The target is the Rho-binding antiterminator from an unclassified Glaciecola.

Target sequence: MITCKAHDYLEIACMYRLRVRLYMLNGDLIEGLALDTTRTVDNQEAILLERDHDPIKIALIGIESMESITHNSYFSKVDISRV

Starting antibody Fv, with heavy (HC) and light (LC) chains each numbered sequentially: VH: QVQLQQPGTDLVKPGASVKLSCKASGYTFTNAPVHWVKQRPGQGLEWIGNIIPFINLVNQNEKFKNKATLTVDKSSSTAYMHLSSLTSEDSAVYYCAIVDDDNSYWGQGTTLTVSS VL: DIVMTQSQKFMSTSVGDRVSVTCKASQNVNKHVAWYQQKPGQSPKALIYSASNRFSGVPDRFTGSGSGTDFTLTISDVQSEDLTEYFCEQHSVFPYTFGGGTKLEIK

Predicted structure:
């Protein structure tokens, strides 16, 4: 389940083009430039990241937490999915 | 020049409520979070929470969820912290602060005294 | 909550010395640590963000270092105005938490 607060931070990351590190529920780490909030082809809420000039959609339900690599005043690390 | 203006003192009775203010001047009230910090005499600093003015997004220390309510009035560039059900444990200096890029602005603090 | 521990409450030093104030986090906070200075009767002044970056206007004699759980604020060529209190703070995860403080005193 994705909280309203988590959605707000995802929007902040995209609005300010923050580089983020996503801690995935499966243990993977995914880093990239936050571009937009979007949906996958199967209609799951997602964030669009740019990785090495190659955008990728990451479903929000798969993300445990998001950490900002880019220094900013809003957050350092926030939870995305309740486990 | 950026300044955060806080009243110097406030004296209240136990069980009452108080609304502390933090007025920004020389600073366009932006998306930058406004933080509130408590310091009891001779003690360290305790983060109460923050609020992002543009979207009213509040992050609050769970310890204070039934004590403090954070709000902003963007038209007056003023942040507020409402403290309820006051006890002697709430007697402290309360700071507001804004961190924006590589700058940090702190109010001078409001000394709250809850007298029995 | 993440506990930030400053094991020394007081440290003695002299003007011109080099002194290091340490801070330990109870869990990994990466580089999300700030350092503050507070003089008696004044509000805190931010010195360091992201473990090692100076805030604007902070003299270069203040340097921060560390990552993970162990962090250090080093003051080279200590000045008389530096003989005051220093706090570390983590801003990795909410709630943000401060160390208990370290007071630098004249030897």
């Amino acid at each position: 389940m994705i909280t309203c607060k988590a959605h707000d931070y995802l929007e902040i990351a995209c609005m300010y083009r923050l580089r983020v590190r996503l801690y995935m529920l499966n243990g993977d780490l995914i880093e990239g430039l936050a571009l937009d909030t979007t949906r996958t082809v199967d209609n799951q809420e997602a964030i669009l990241l740019e990785r090495d000039h190659d955008p990728i959609k990451i479903a929000l339900i798969g993300i445990e937490s998001m950490e900002s690599i880019t220094h900013n005043s809003y957050f350092s690390k926030v939870d995305i999915s309740r486990v | 020049q950026v300044q955060l203006q806080q009243p110097g003192t406030d004296l209240v009775k136990p069980g009452a409520s108080v609304k502390l203010s933090c007025k920004a001047s020389g600073y366009t009230f932006t998306n930058a979070p406004v933080h509130w910090v408590k310091q009891r005499p001779g003690q360290g600093l305790e983060w109460i929470g923050n609020i992002i003015p543009f979207i009213n997004l509040v992050n609050q220390n769970e310890k204070f969820k039934n004590k403090a309510t954070l709000t902003v009035d963007k038209s007056s560039s003023t942040a507020y912290m409402h403290l309820s059900s006051l006890t002697s444990e709430d007697s402290a200096v309360y700071y507001c602060a804004i961190v924006d890029d590589d700058n940090s602005y702190w109010g001078q603090g409001t000394t709250l005294t809850v007298s029995s | 909550d993440i506990v930030m521990t400053q094991s020394q409450k007081f440290m003695s030093t002299s003007v011109g010395d080099r002194v290091s104030v340490t801070c330990k986090a109870s869990q990994n906070v990466n580089k999300h640590v700030a350092w503050y200075q507070q003089k008696p009767g004044q509000s805190p002044k931010a010195l360091i963000y992201s473990a090692s970056n100076r805030f604007s206007g902070v003299p270069d004699r203040f340097t921060g270092s560390g990552s993970g759980t162990d962090f250090t604020l080093t003051i080279s060529d200590v000045q008389s105005e530096d003989l005051t209190e220093y706090f570390c703070e983590q801003h990795s995860v909410f709630p943000y938490t401060f160390g208990g403080g370290t007071k630098l005193e004249i030897k």

All structures and binding effects described here are computed, and none has been measured.

HC I52T/L57F is predicted to bind worse than the starting design, which remains the reference. In CDR-H2, HC Ile52 rests against target Tyr74, while HC Leu57 lies along target Lys5, Asp8 and Tyr9. The variant cannot be placed reliably on the target, and either the lost hydrocarbon at 52 or the added bulk at 57 could be responsible.

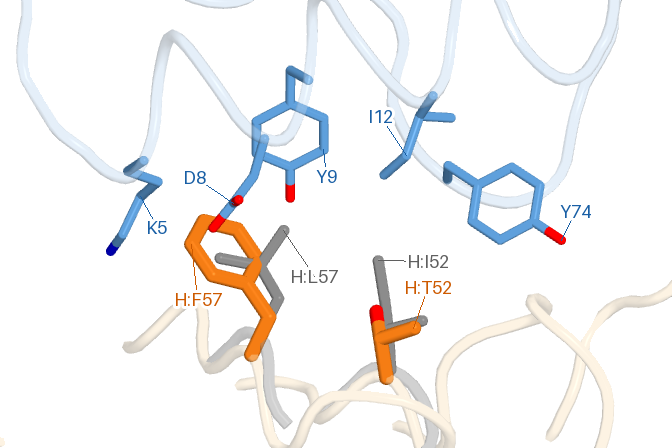
HC I52T/L57F superposed on the reference pose near target Lys5, Asp8, Tyr9 and Tyr74, with old side chains gray, new ones orange and target residues blue. Throughout, dashed lines are the polar contacts of just the one model drawn; the text counts only contacts that most of the models share.

With LC S92G, predicted affinity falls, and the reference stays. The backbone of LC Ser92, in CDR-L3, hydrogen-bonds to the backbone of target Lys77. Glycine could make the same bond, so its flexibility may be the problem, though the variant's pose is too uncertain to tell.

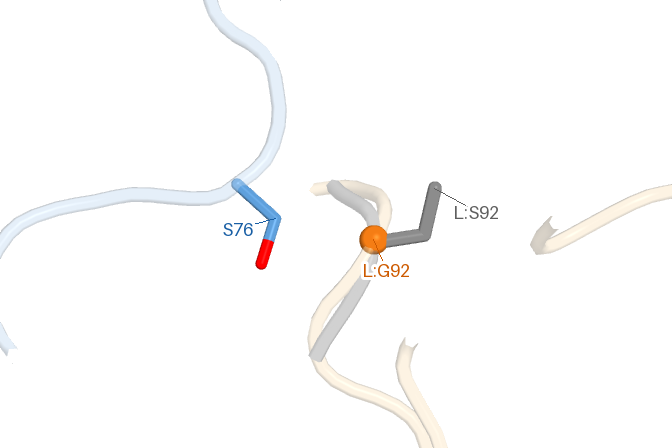
LC S92G superposed on the reference pose beside target Ser76.

HC D101N strengthens the modelled interaction and becomes the reference. In CDR-H3, HC Asp101 has a backbone hydrogen bond to target His71, whereas Asn101 only grazes that residue. The contacts do not explain the gain, although removing a negative charge may help.

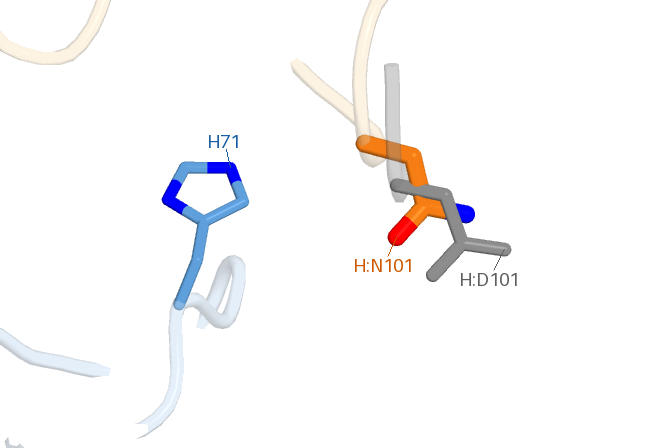
HC D101N beside target His71.

The LC H91Y variant is predicted to bind worse and is dropped. LC His91, in CDR-L3, makes a backbone hydrogen bond to target Ser76. Tyrosine leaves the backbone chemistry intact, and with no dependable model of the complex, the reason for the loss in this background is unclear.

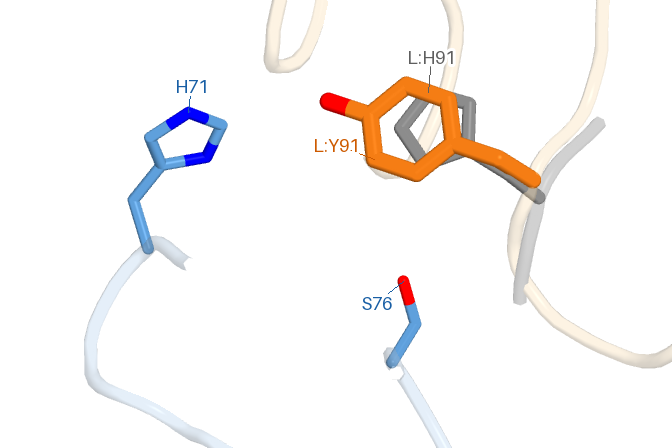
LC H91Y near target His71 and Ser76.

For LC Y49F/S92D/F94V, predicted affinity falls sharply, so none of the changes is kept. In the reference, framework residue LC Tyr49 leans on target His71, LC Ser92 bonds to the target Lys77 backbone, and LC Phe94 in CDR-L3 meets target Tyr9. The variant removes a hydroxyl, adds a charge and loses an aromatic ring all at once, and its pose is unresolved.

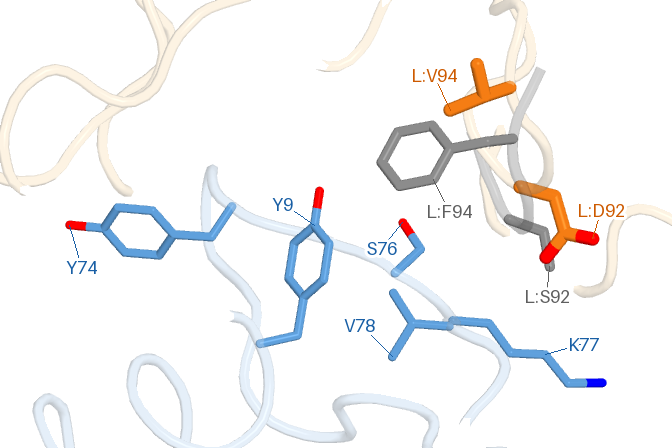
LC S92D and F94V near target Tyr9, Tyr74, Ser76, Lys77 and Val78.

LC F94L alone makes the modelled interaction much weaker and is discarded. Leucine is still hydrophobic, yet no convincing complex emerges. This suggests that target Tyr9 needs the broad, flat ring of LC Phe94, and that the valine may have contributed to the previous loss.

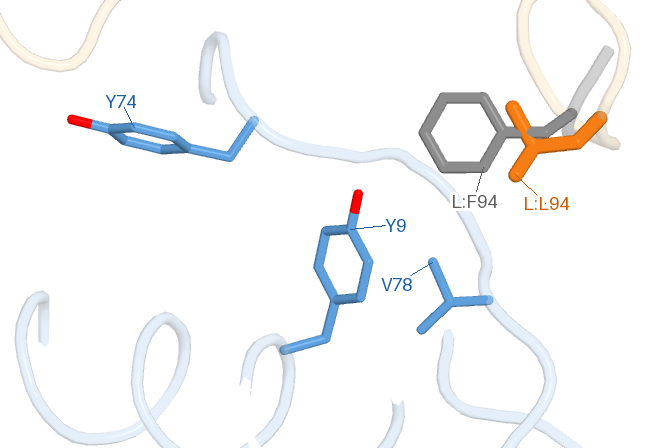
LC F94L superposed on the reference pose near target Tyr9, Tyr74 and Val78.

Combining HC I52T/N101E with LC V93Y gives far worse predicted binding, and the reference holds. The original residues contact target Tyr74, His71 (faintly) and Lys77, respectively. The new contacts cannot be read with confidence. Threonine at HC 52 has now appeared in two weaker variants, but neither isolates it.

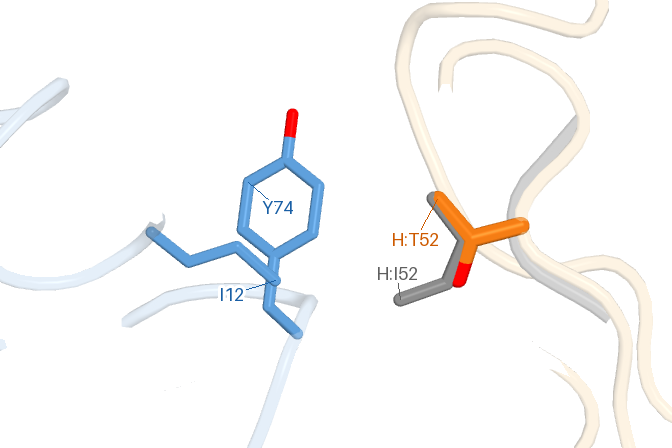
HC I52T near target Ile12 and Tyr74.

Predicted affinity drops steeply with HC I52N, which is not carried forward. This single change puts a polar amide where HC Ile52 presses against target Tyr74, and the variant has no settled pose. The likely lesson is that the tyrosine ring favors a nonpolar neighbor.

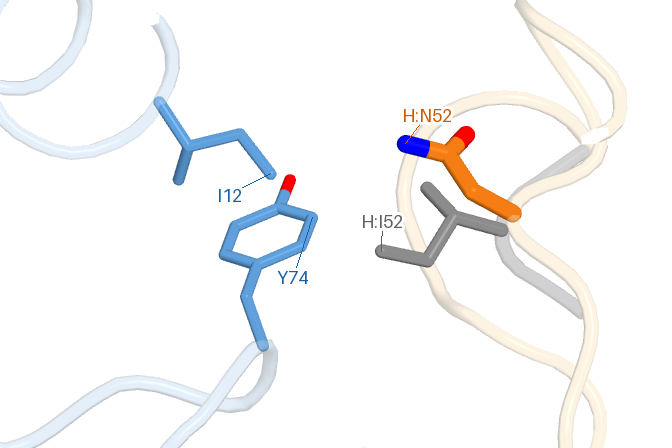
HC I52N superposed on the reference pose near target Ile12 and Tyr74.

LC N30S leaves predicted affinity about the same, so the reference keeps asparagine. LC Asn30, in CDR-L1, hydrogen-bonds to target Glu67, which the shorter serine scarcely reaches. Meanwhile, HC Asn101 picks up a backbone hydrogen bond to target His71. Either the bond to Glu67 contributes little or the two effects offset each other.

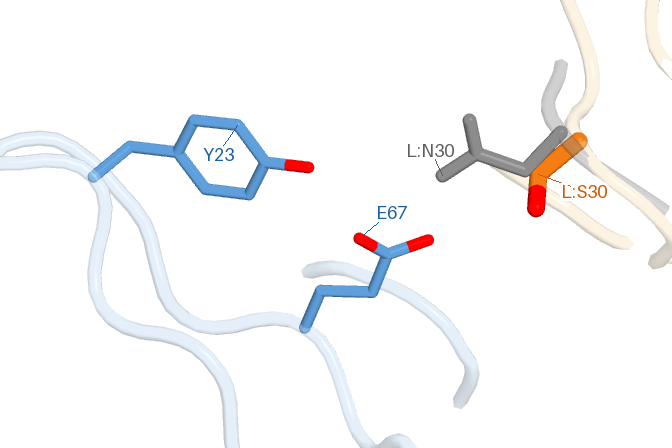
LC N30S near target Tyr23 and Glu67.

HC N59I together with LC F94K is predicted to bind far worse and is set aside. Both positions face target Tyr9: HC Asn59 in CDR-H2 offers a hydrogen bond, and LC Phe94 a ring. Isoleucine has no polar side-chain group and lysine is not aromatic, so both interactions are plausibly lost, although the model gives no trustworthy placement.

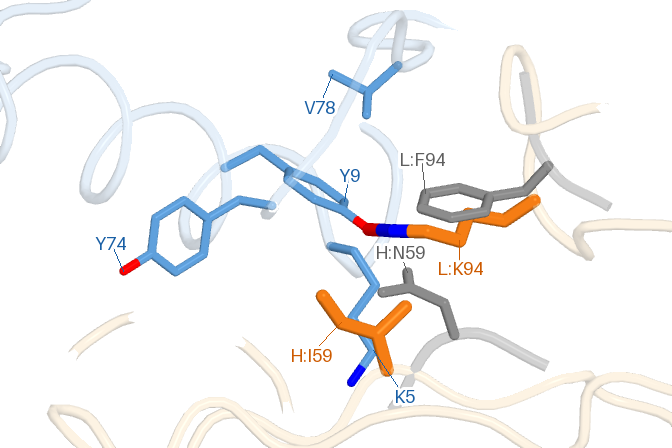
HC N59I and LC F94K near target Lys5, Tyr9, Tyr74 and Val78.

The modelled interaction gets much weaker with HC N101T and LC S92R/Y96G, leaving the reference as it is. HC Asn101 only brushes target His71, as LC Tyr96 in CDR-L3 does target Tyr74 and Phe75, while LC Ser92 holds the target Lys77 backbone. The variant's position is uncertain. Arginine might repel Lys77, or glycine might remove support for the loop.

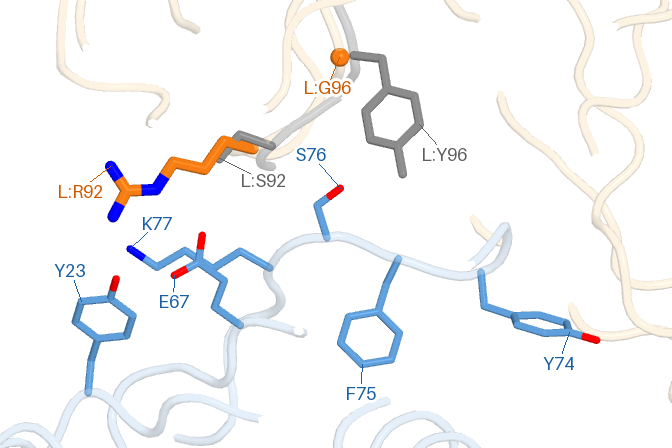
LC S92R/Y96G superposed on the reference pose near target Glu67, Tyr74, Phe75, Ser76 and Lys77.

HC N101Y with LC S50N/Y96I also lowers predicted affinity greatly and is not adopted. All three original residues touch the target only lightly, HC Asn101 and LC Ser50 (CDR-L2) at His71, and LC Tyr96 at Tyr74 and Phe75. Such slight contacts do not account for the loss of a reliable pose. Crowding near target His71 or a reshaped CDR-L3 are both possible.

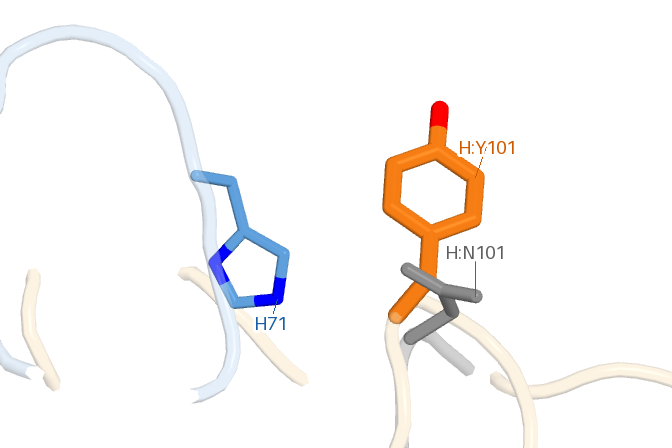
HC N101Y beside target His71.

With HC I55K, predicted affinity rises, and this variant becomes the reference. HC Ile55, in CDR-H2, sits against target Ile12. Lysine keeps that contact, also lies along target Asp8, and forms salt bridges with target Asp8 and Glu11. Its hydrocarbon stem and charged tip appear well matched to a helix that displays nonpolar and acidic residues side by side. Elsewhere, HC Phe54 settles against target Tyr74, and HC Asn101 gains the backbone bond to target His71.

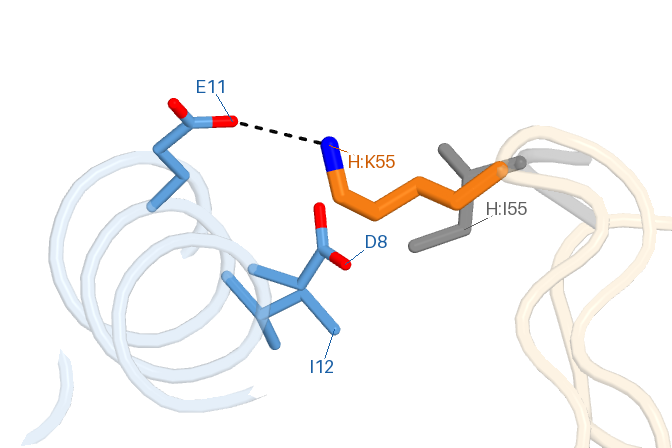
HC I55K near target Asp8, Glu11 and Ile12.

HC A32P/N59Q with LC S92L is predicted to bind better, and all three changes enter the reference. Proline at HC 32, in CDR-H1, skims target Ser73 and Tyr74 just as alanine does, though it may stiffen the loop. HC Asn59 hydrogen-bonds to target Lys5 and Tyr9 at this stage, and glutamine retains only the bond to Tyr9. LC Leu92 preserves the backbone pairing with target Lys77 and adds side-chain contact with it. That extra packing is a plausible source of the gain, but no change is tested alone.

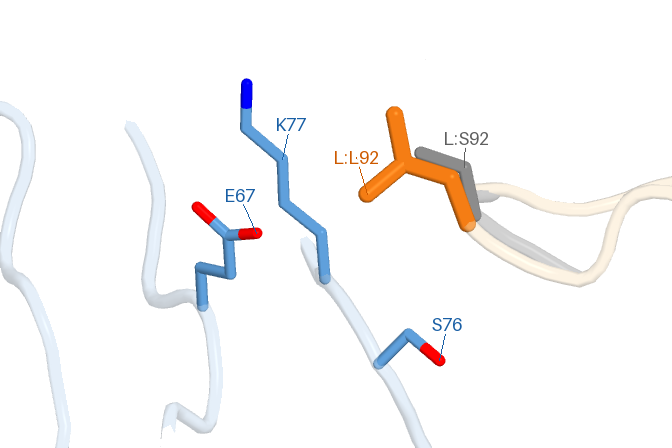
LC S92L near target Glu67, Ser76 and Lys77.

HC V99I makes no appreciable difference to the modelled interaction and is left out. Valine and isoleucine at this CDR-H3 position both make only marginal contact with target Ser73, so the extra carbon seems to find nothing useful to touch.

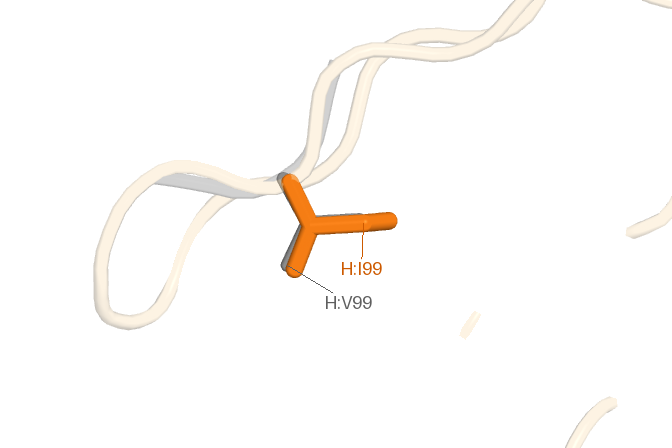
HC V99I, with no target residue close enough to be drawn.

Predicted binding is far worse for HC I52F/L57N with LC H32T, and the reference is retained. The changes disturb HC Ile52 against target Tyr74, HC Leu57 along target Lys5, Asp8 and Tyr9, and LC His32 in CDR-L1, which hydrogen-bonds to target Glu67 and Ser76 and nestles against the latter. Phenylalanine may be too bulky, asparagine too polar or threonine too short. The poorly defined complex cannot distinguish these explanations.

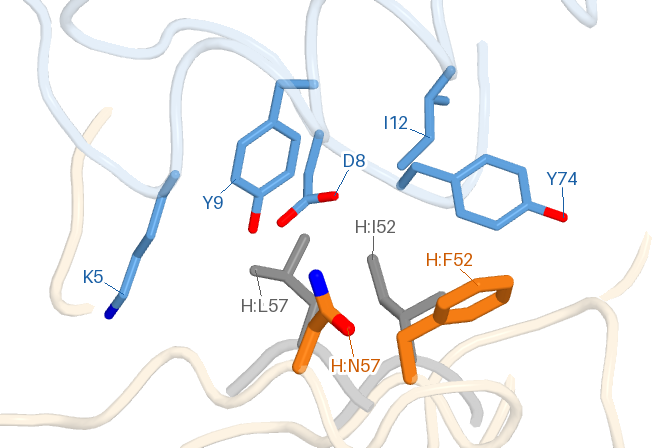
HC I52F/L57N superposed on the reference pose near target Lys5, Asp8, Tyr9, Ile12 and Tyr74.

LC H91Y/L92I raises predicted affinity and takes over as the reference. LC Tyr91 keeps the backbone hydrogen bond to target Ser76, and LC Ile92 keeps both the backbone bond and the packing with target Lys77, while LC Val93 loses its contact with that lysine. These contacts offer no clear reason for the gain. Since H91Y alone is unfavorable in an earlier background, either its effect depends on the surrounding changes or isoleucine outweighs its cost.

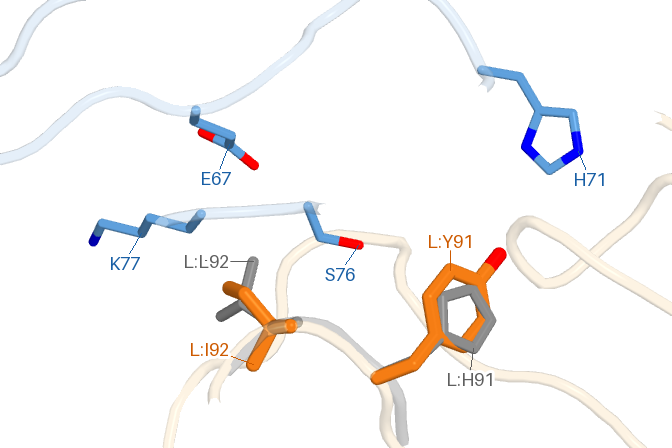
LC H91Y/L92I near target Glu67, His71, Ser76 and Lys77.

With HC N101P, predicted affinity is essentially unchanged, and asparagine stays. Both residues make a backbone hydrogen bond to target His71. Proline has no backbone NH, which suggests that the bond uses the carbonyl and that the asparagine side chain is dispensable.

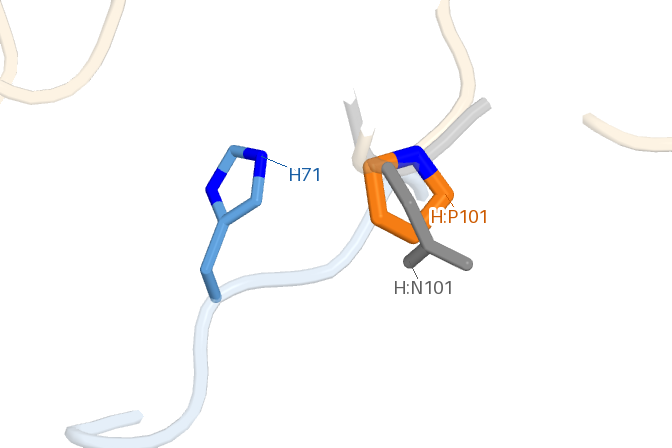
HC N101P beside target His71.

The best design is predicted to bind far better than the start, with a confidently modelled interface. Relative to the start, it carries HC A32P/I55K/N59Q/D101N and LC H91Y/S92I.

Final sequence: VH: QVQLQQPGTDLVKPGASVKLSCKASGYTFTNPPVHWVKQRPGQGLEWIGNIIPFKNLVQQNEKFKNKATLTVDKSSSTAYMHLSSLTSEDSAVYYCAIVDNDNSYWGQGTTLTVSS VL: DIVMTQSQKFMSTSVGDRVSVTCKASQNVNKHVAWYQQKPGQSPKALIYSASNRFSGVPDRFTGSGSGTDFTLTISDVQSEDLTEYFCEQYIVFPYTFGGGTKLEIK

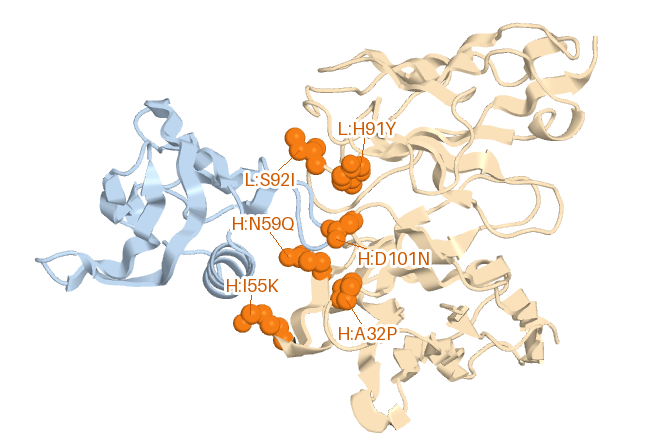
The whole final complex, with the target pale blue, the binder pale orange and side chains that differ from the start as orange spheres.

The predictions favor a binder that covers both the target's helical face, from Lys5 to Met15, and the strand and loop residues from Glu67 to Lys77. On the helical face, the clearest gain comes from a long, positively charged side chain at HC 55, reaching target Asp8 and Glu11 while covering Ile12. Target Tyr9 is best served by an aromatic ring at LC 94, accompanied by leucine at HC 57 and a hydrogen-bonding amide at HC 59. HC Phe54 rests on target Met15 in the final model, and the backbone of HC Val58 bonds to target Lys5.

On the other patch, target Tyr74 favors nonpolar neighbors, with isoleucine at HC 52 and proline at HC 33. LC 91 and 92 supply backbone bonds to target Ser76 and Lys77, and a branched hydrophobic residue at LC 92 features in two improved variants. LC His32 bridges target Glu67 and Ser76, while LC 30 tolerates serine. Target His71 meets LC Tyr49 and the backbone of HC 101, where asparagine is preferred to aspartate and proline does about as well as asparagine.

The predictions argue most directly against a polar amide at HC 52, loss of the ring at LC 94 and glycine at LC 92. Replacing HC Leu57, LC His32 or LC Tyr96 also looks risky, though that evidence comes only from combined changes.